Sequential edits to a 69-residue minibinder against a CHY-type domain-containing protein

Target, a CHY-type domain-containing protein (possibly one domain of a longer chain): MAEPKVYGLLVDEQTRCAHYATALDIVALRFGCCERYYPCYQCHDATADHPRQPWPNTRAQEPAVLCGVCKSELLIAQYMHKDRCPLCHAAFNPGCSAHYDLYFEQPR
Starting binder: SSLRRRIRELEAEIARTRRIIRIVREQIAEARRAGKSARQIRLLERLLVERQARLRELQRQLRRARRAA

No laboratory measurements stand behind this account; the structures and the binding outcomes alike are computed.

The modelled site on the target has two parts. One is made of loops, with G8, L9, L10 and V11 in one stretch and A18, H19 and A21 in another. The other is a short helical segment, D45 to T47, running into a loop at A48 and D49. Much of this surface is small and nonpolar, but it also offers exposed backbone groups that can take part in hydrogen bonds.

The starting binder meets the site with two helices. On helix 1, I20 packs against target A18, I23 against V11 and Q27 against L9, while R19 hydrogen-bonds to the backbone of V11. On helix 2, L43 lies against D45 and A46, L44 against L9 and A46, and L47 against H19. Q40 packs on A46 and hydrogen-bonds to the backbone of A48, and R51 hydrogen-bonds to the backbone of A18. Each round below is compared with the parent sequence, meaning the best design so far, and an edit is carried forward only if it replaces that parent.

Round 1 makes the edit L47→M on helix 2. The modelled interface deteriorates sharply, and the parent sequence stays as it was. In the parent, L47 packs against target H19. The methionine variant is not placed with confidence, so its contacts cannot be read. Both side chains are nonpolar and similar in size, which leaves the scale of the loss unexplained.

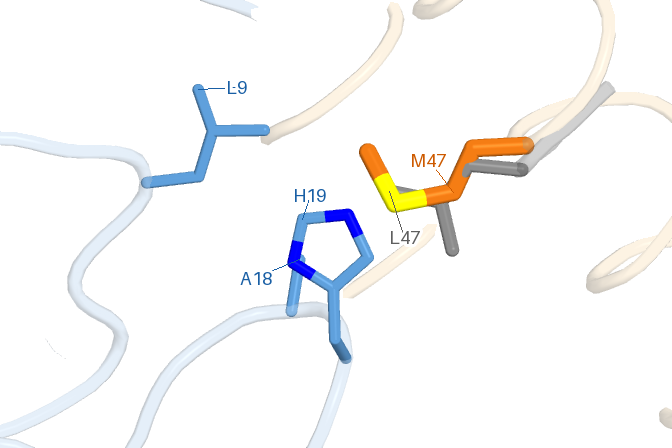
L47→M on the binder, with the old side chain in gray, the new one in orange and target residues L9, A18 and H19 in blue. Dashes in these pictures mark polar contacts in a single prediction; the text goes by what most predictions agree on, which may be fewer bonds.

Round 2 makes the edit R16→L on helix 1. This variant is predicted to bind better and becomes the parent sequence. R16 has no lasting contact with the target, whereas L16 just reaches A21. A plausible reason is that an uncharged, nonpolar side chain is more at ease than arginine beside a small nonpolar residue, though the new contact is slight.

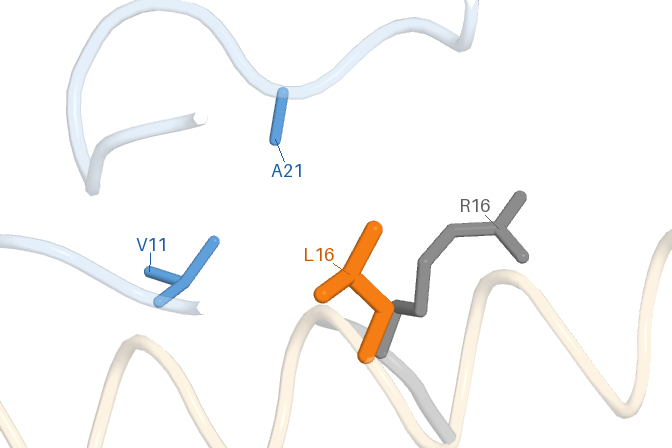
R16→L on the binder, shown with target residues V11 and A21.

Round 3 makes the edit R67→A, near the end of helix 2. Predicted binding is essentially unchanged, and the edit is not kept. Neither side chain makes a steady contact with the target, which fits a position outside the interface.

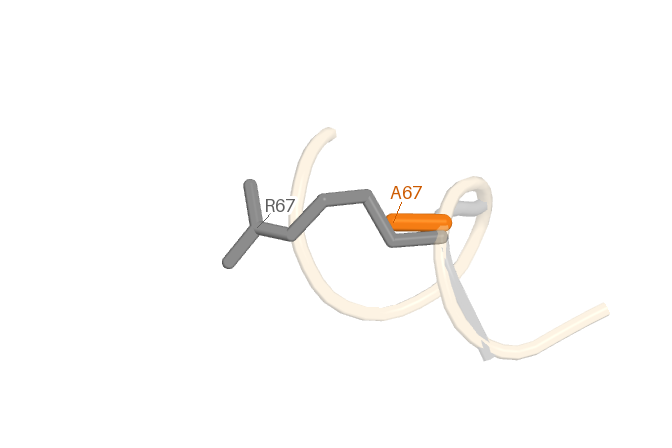
R67→A on the binder, with no target residue close enough to be drawn.

Round 4 combines L16→F on helix 1 with L43→F on helix 2. The pair is expected to be a much weaker binder, and the parent sequence is retained. Before the edits, L16 touches A21 lightly and L43 packs on D45 and A46. Afterwards the model gives no reliable placement for either phenylalanine. Phenylalanine is larger than leucine and may fit poorly at one or both positions, but this round cannot say which.

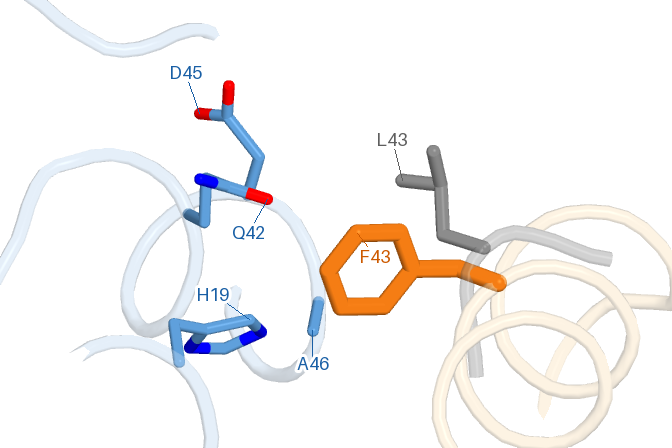
L43→F on the binder, shown with target residues H19, Q42, D45 and A46.

Round 5 makes the edit R51→Q on helix 2. Predicted binding is weaker, and R51 remains. The arginine hydrogen-bonds to the backbone of target A18; the glutamine only grazes that residue. Glutamine is polar but shorter and uncharged, which probably makes it a poor substitute here.

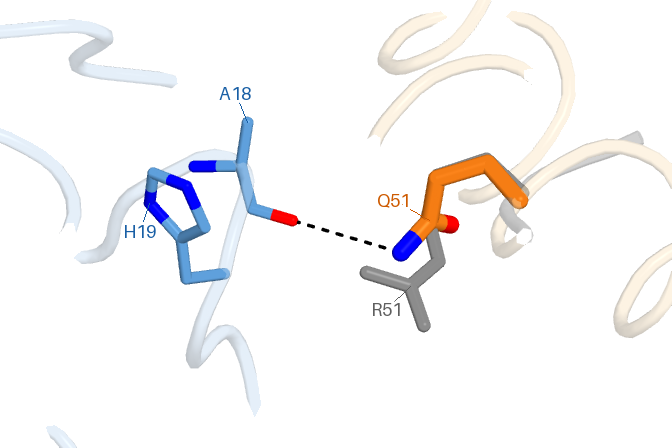
R51→Q on the binder, shown with target residues A18 and H19.

Round 6 combines E13→N on helix 1 with K36→R in the loop between the helices. The modelled interface improves, and both edits pass into the parent sequence. Residue 13 has no steady target contact before or after. Residue 36 hydrogen-bonds to the backbone of T47 as lysine and again as arginine. Elsewhere, Q40 gains a hydrogen bond to the backbone of D45, and R51 gains one to the backbone of H19. These added bonds may contribute to the gain, but the round does not show which edit is responsible.

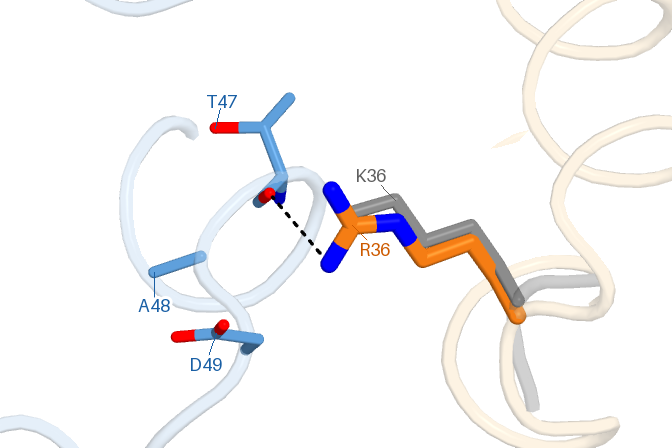
K36→R on the binder, shown with target residues T47, A48 and D49.

Round 7 makes the edit L44→E on helix 2. The change is expected to reduce affinity severely, so L44 stays. The leucine packs on target A46. The glutamate still lies against A46 and adds a hydrogen bond to H19, while Q27 and R36 also pick up backbone bonds, to A46 and A48. In exchange, Q40 loses its bond to the backbone of A48 and L43 its packing on D45. The likely problem is a negative charge placed where the site favors a nonpolar side chain.

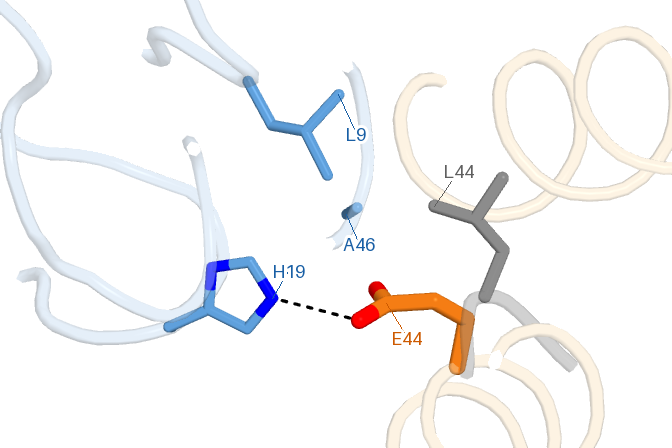
L44→E on the binder, shown with target residues L9, H19 and A46.

Round 8 makes the edit Q40→H, also on helix 2. Predicted binding is much weaker, and the parent sequence does not change. Q40 hydrogen-bonds to the backbone of both D45 and A48 and packs on A46. The histidine keeps only the bond to A48, and R51 loses its bond to the backbone of H19. Histidine is polar too, but its ring has a different shape from glutamine's flexible amide, and it seems unable to reproduce the full set of contacts.

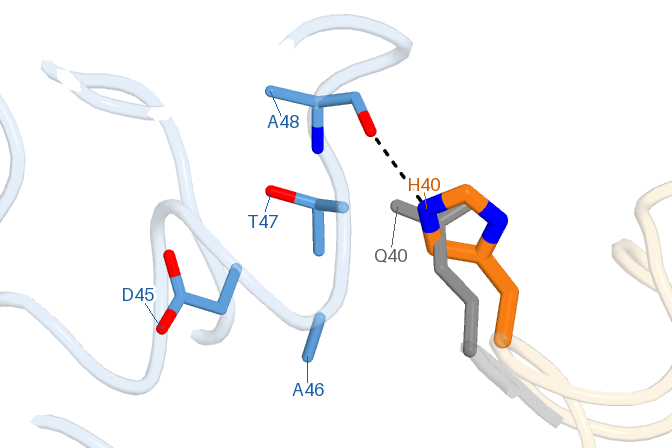
Q40→H on the binder, shown with target residues D45, A46, T47 and A48.

Round 9 makes the edit L16→E on helix 1. The variant is predicted to bind far worse and is dropped. In the current parent, L16 lightly touches V11 and A21; the glutamate touches only A21. R19 gains a hydrogen bond to the backbone of V11, L44 packs on L9 and L47 on A18, but I20 loses V11 and R51 loses its bond to H19. A negative charge probably sits badly beside these nonpolar target residues.

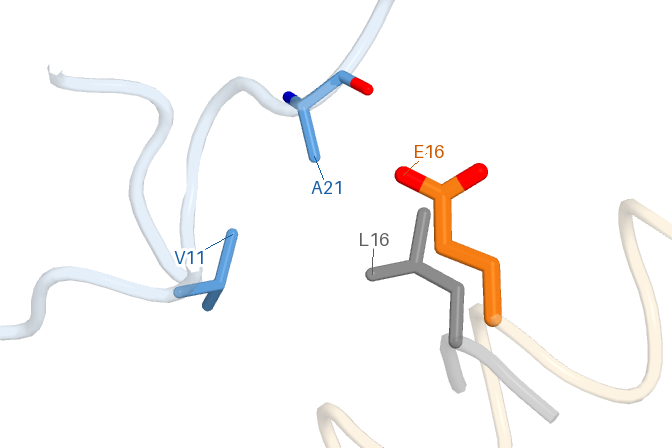
L16→E on the binder, shown with target residues V11 and A21.

Round 10 makes the edit R36→V in the loop. The modelled interface deteriorates, and R36 is kept. The arginine's hydrogen bond to the backbone of T47 disappears, and valine, whose side chain cannot hydrogen-bond, makes no steady contact in its place. Other residues rearrange: R19 and Q40 gain backbone bonds to V11 and A46, L43 packs on A46, and R51 loses H19. The missing bond at T47 is the simplest explanation for the result.

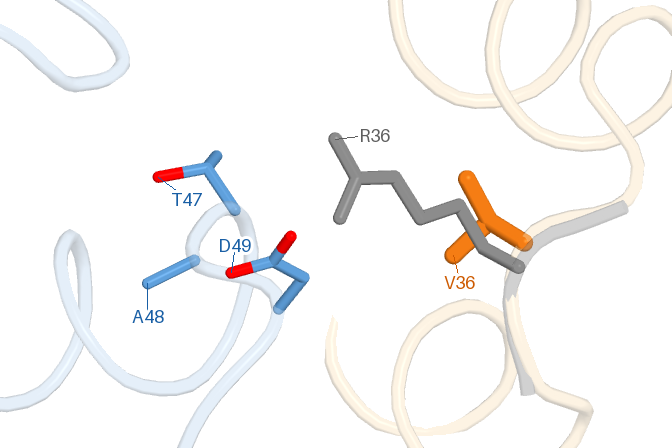
R36→V on the binder, shown with target residues T47, A48 and D49.

Round 11 makes the edit L16→F on helix 1, this time alone. It is expected to be a weaker binder, and L16 remains. The phenylalanine packs more fully on V11 and A21 than the leucine does, R19 gains a bond to the backbone of V11, and L47 packs on A18. Against that, R51 loses its bond to the backbone of H19. The contacts mostly favor the edit, so they do not account for the outcome.

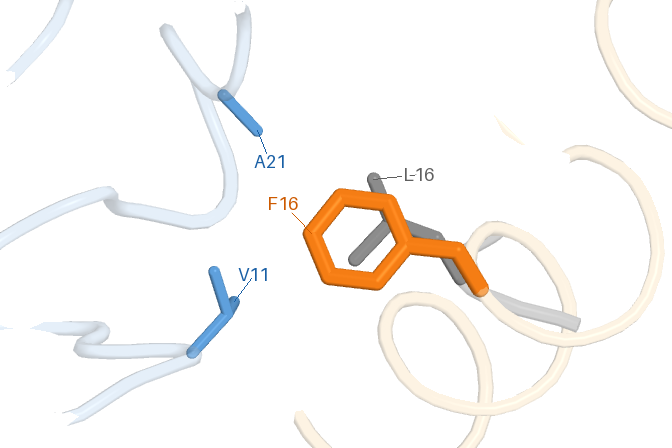
L16→F on the binder, shown with target residues V11 and A21.

Round 12 makes the edit R51→W on helix 2. Predicted binding is weaker, and the arginine is retained. R51 hydrogen-bonds to the backbone of both A18 and H19, while the tryptophan holds only A18. The large aromatic ring lacks arginine's positive charge and has less capacity for hydrogen bonding, which may explain the loss.

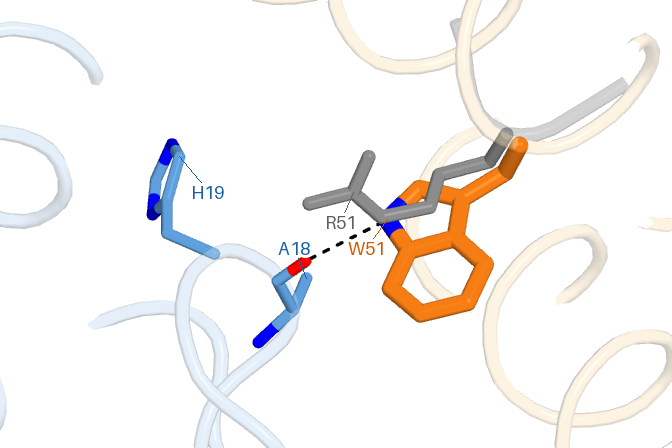
R51→W on the binder, shown with target residues A18 and H19.

Round 13 makes the edit R51→Y at the same position. The modelled interface becomes much worse, and the parent sequence stands. Tyrosine hydrogen-bonds to the backbone of A18 and also packs on that residue, but the bond to H19 is gone. As with tryptophan, an aromatic side chain appears not to replace a long, charged one, although the contacts do not show why tyrosine fares worse than tryptophan.

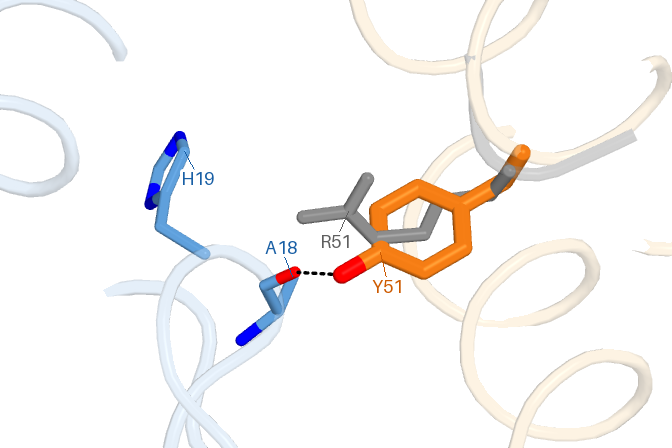
R51→Y on the binder, shown with target residues A18 and H19.

Round 14 combines I20→L and V24→Y, both on helix 1. The pair is expected to reduce affinity severely and is not adopted. I20 packs on V11 and A18, and V24 lightly touches A18. With both edits in place the model settles on no dependable arrangement. Tyrosine is much bulkier than valine and may crowd the small A18, but the two edits are not separated.

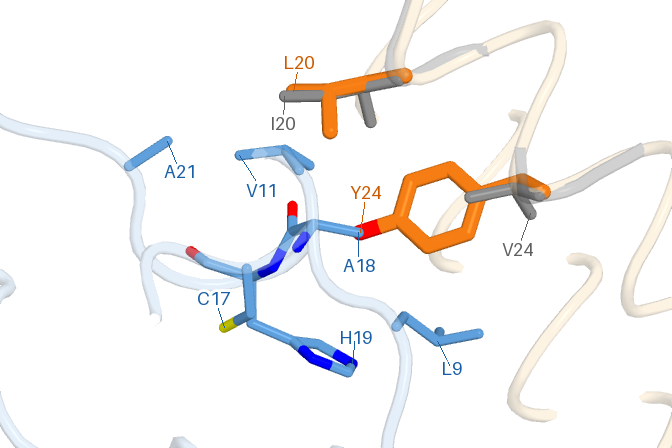
I20→L and V24→Y, laid onto the earlier design's pose, with target residues L9, V11, C17, A18, H19 and A21.

Round 15 combines L16→Q and R19→M on helix 1. Predicted binding is about level with the parent sequence, which is kept. Q16 hydrogen-bonds to the backbone of A21, where L16 made only light contact with V11 and A21. M19 packs on V11, which R19 had barely reached. R51 loses its bond to the backbone of H19. The gains and the loss may offset each other, and either edit could be masking the effect of the other.

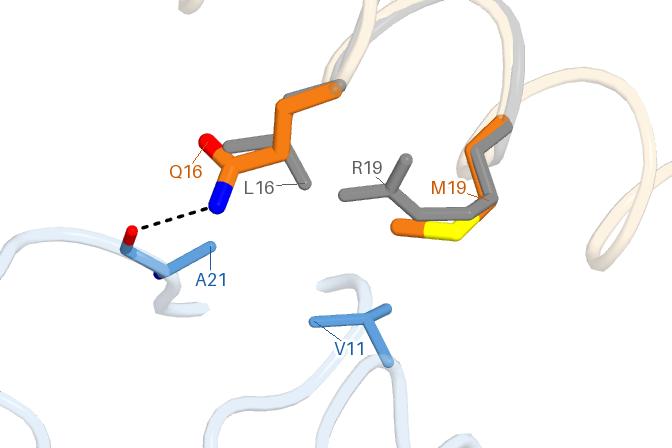
L16→Q and R19→M on the binder, shown with target residues V11 and A21.

Round 16 makes the edit L47→S on helix 2. This is predicted to bind far worse, and L47 remains. The leucine's packing on H19 is the contact at stake, and the serine variant has no trustworthy placement. Serine is small and polar, so it probably cannot supply the nonpolar bulk that leucine offers.

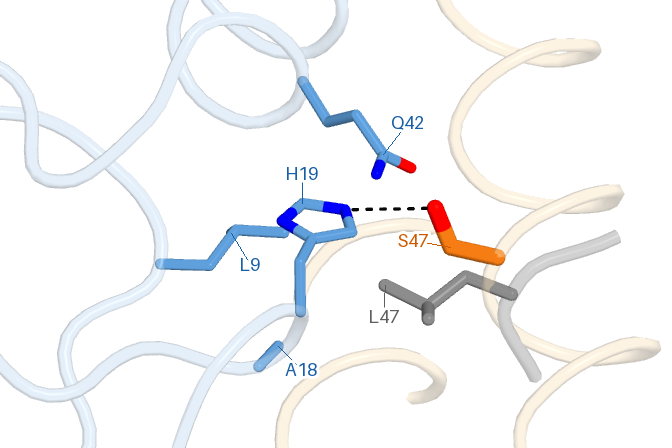
L47→S on the binder, shown with target residues L9, A18, H19 and Q42.

Round 17 makes the edit L16→A on helix 1. Predicted binding is weaker, and the leucine stays. Alanine is too short to keep the light contacts with V11 and A21, and I20 also loses V11, although L44 now packs on L9. The loss of nonpolar reach is a reasonable explanation.

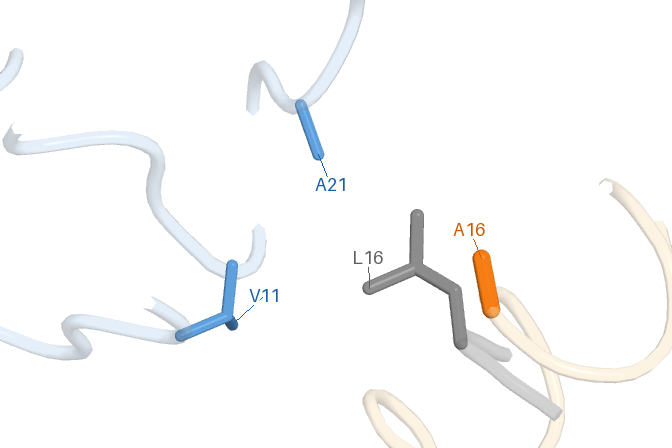
L16→A on the binder, shown with target residues V11 and A21.

Round 18 combines L43→K and R51→S, both on helix 2. The modelled interface deteriorates greatly, and neither edit is kept. K43 still packs on D45, as L43 did. S51, however, makes no steady contact, so both of R51's backbone bonds, to A18 and H19, are lost. That loss probably matters, since serine is short and uncharged, but the lysine's share cannot be separated.

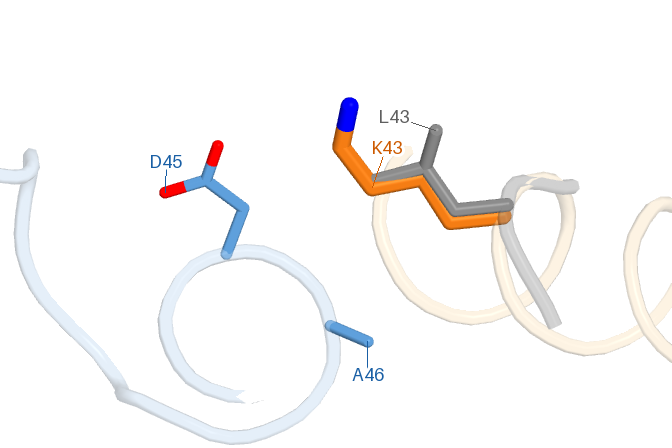
L43→K on the binder, shown with target residues D45 and A46.

Round 19 makes the edit Q27→H on helix 1. The variant is expected to be a stronger binder and becomes the parent sequence. Residue 27 packs on L9 both before and after. L44 now packs on L9 as well, while I20 gives up its contact with V11. Histidine's aromatic ring may suit the nonpolar L9 better than glutamine's amide does, though the contact at this position is otherwise the same.

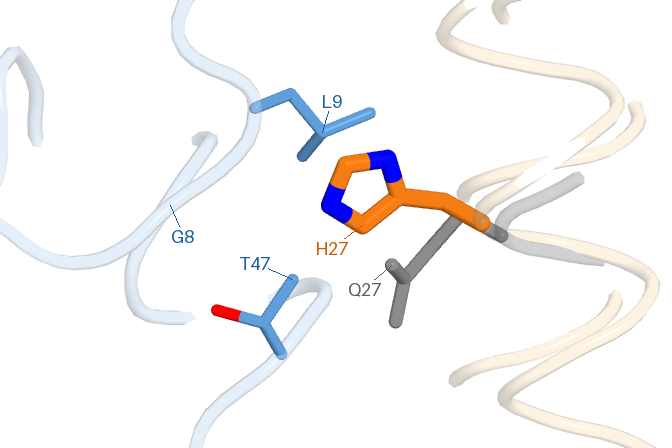
Q27→H on the binder, shown with target residues G8, L9 and T47.

The best design is therefore the one from round 19, which carries E13→N, R16→L, Q27→H and K36→R. It is predicted to bind far better than the starting binder, and its modelled interface is confident.

Final binder: SSLRRRIRELEANIALTRRIIRIVREHIAEARRAGRSARQIRLLERLLVERQARLRELQRQLRRARRAA

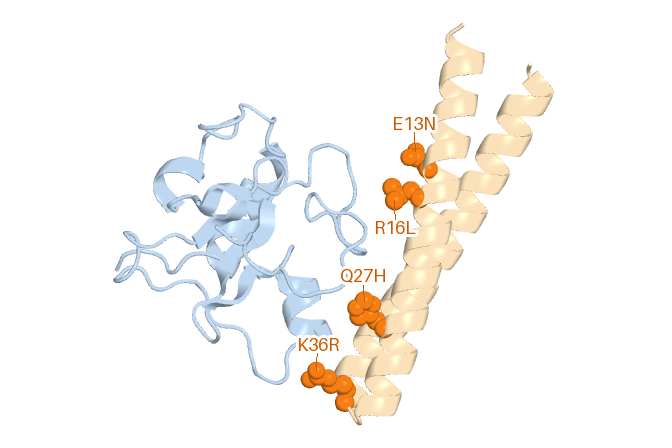
The whole final complex, with the target in pale blue, the binder in pale orange and the side chains that differ from the start as orange spheres.

Taken together, the predictions favor a binder that sets nonpolar side chains against the target's small nonpolar patches and uses long polar ones to reach its backbone. On helix 2, L44 and L47 carry much of the interface, against L9 and A46 and against H19. Glutamate at 44 and methionine or serine at 47 are all heavily penalized. L43, against D45, is also best left as leucine, but with less certainty, because it was changed only alongside other residues.

Polar reach matters at three positions. Q40 serves the backbone of D45 and A48, and histidine does not replace it. R51 serves the backbone of A18 and H19; glutamine, tryptophan and tyrosine are each predicted to be worse, as is serine when paired with L43→K. At position 36, a long, positively charged side chain reaches the backbone of T47, and valine loses that contact. Whether arginine beats lysine there is unsettled, since K36→R arrived together with E13→N.

On helix 1, position 16 favors leucine beside V11 and A21. Arginine, alanine and phenylalanine are weaker in prediction and glutamate much weaker, while glutamine was level only in company with R19→M. Position 27 favors histidine over glutamine against L9. I20 and V24 are safest unchanged, though they were tested only as a pair. The main things to avoid are a negative charge at 16 or 44, and the replacement of R51. A count of contacts is a poor guide by itself, because several variants gain contacts and are still predicted to bind worse.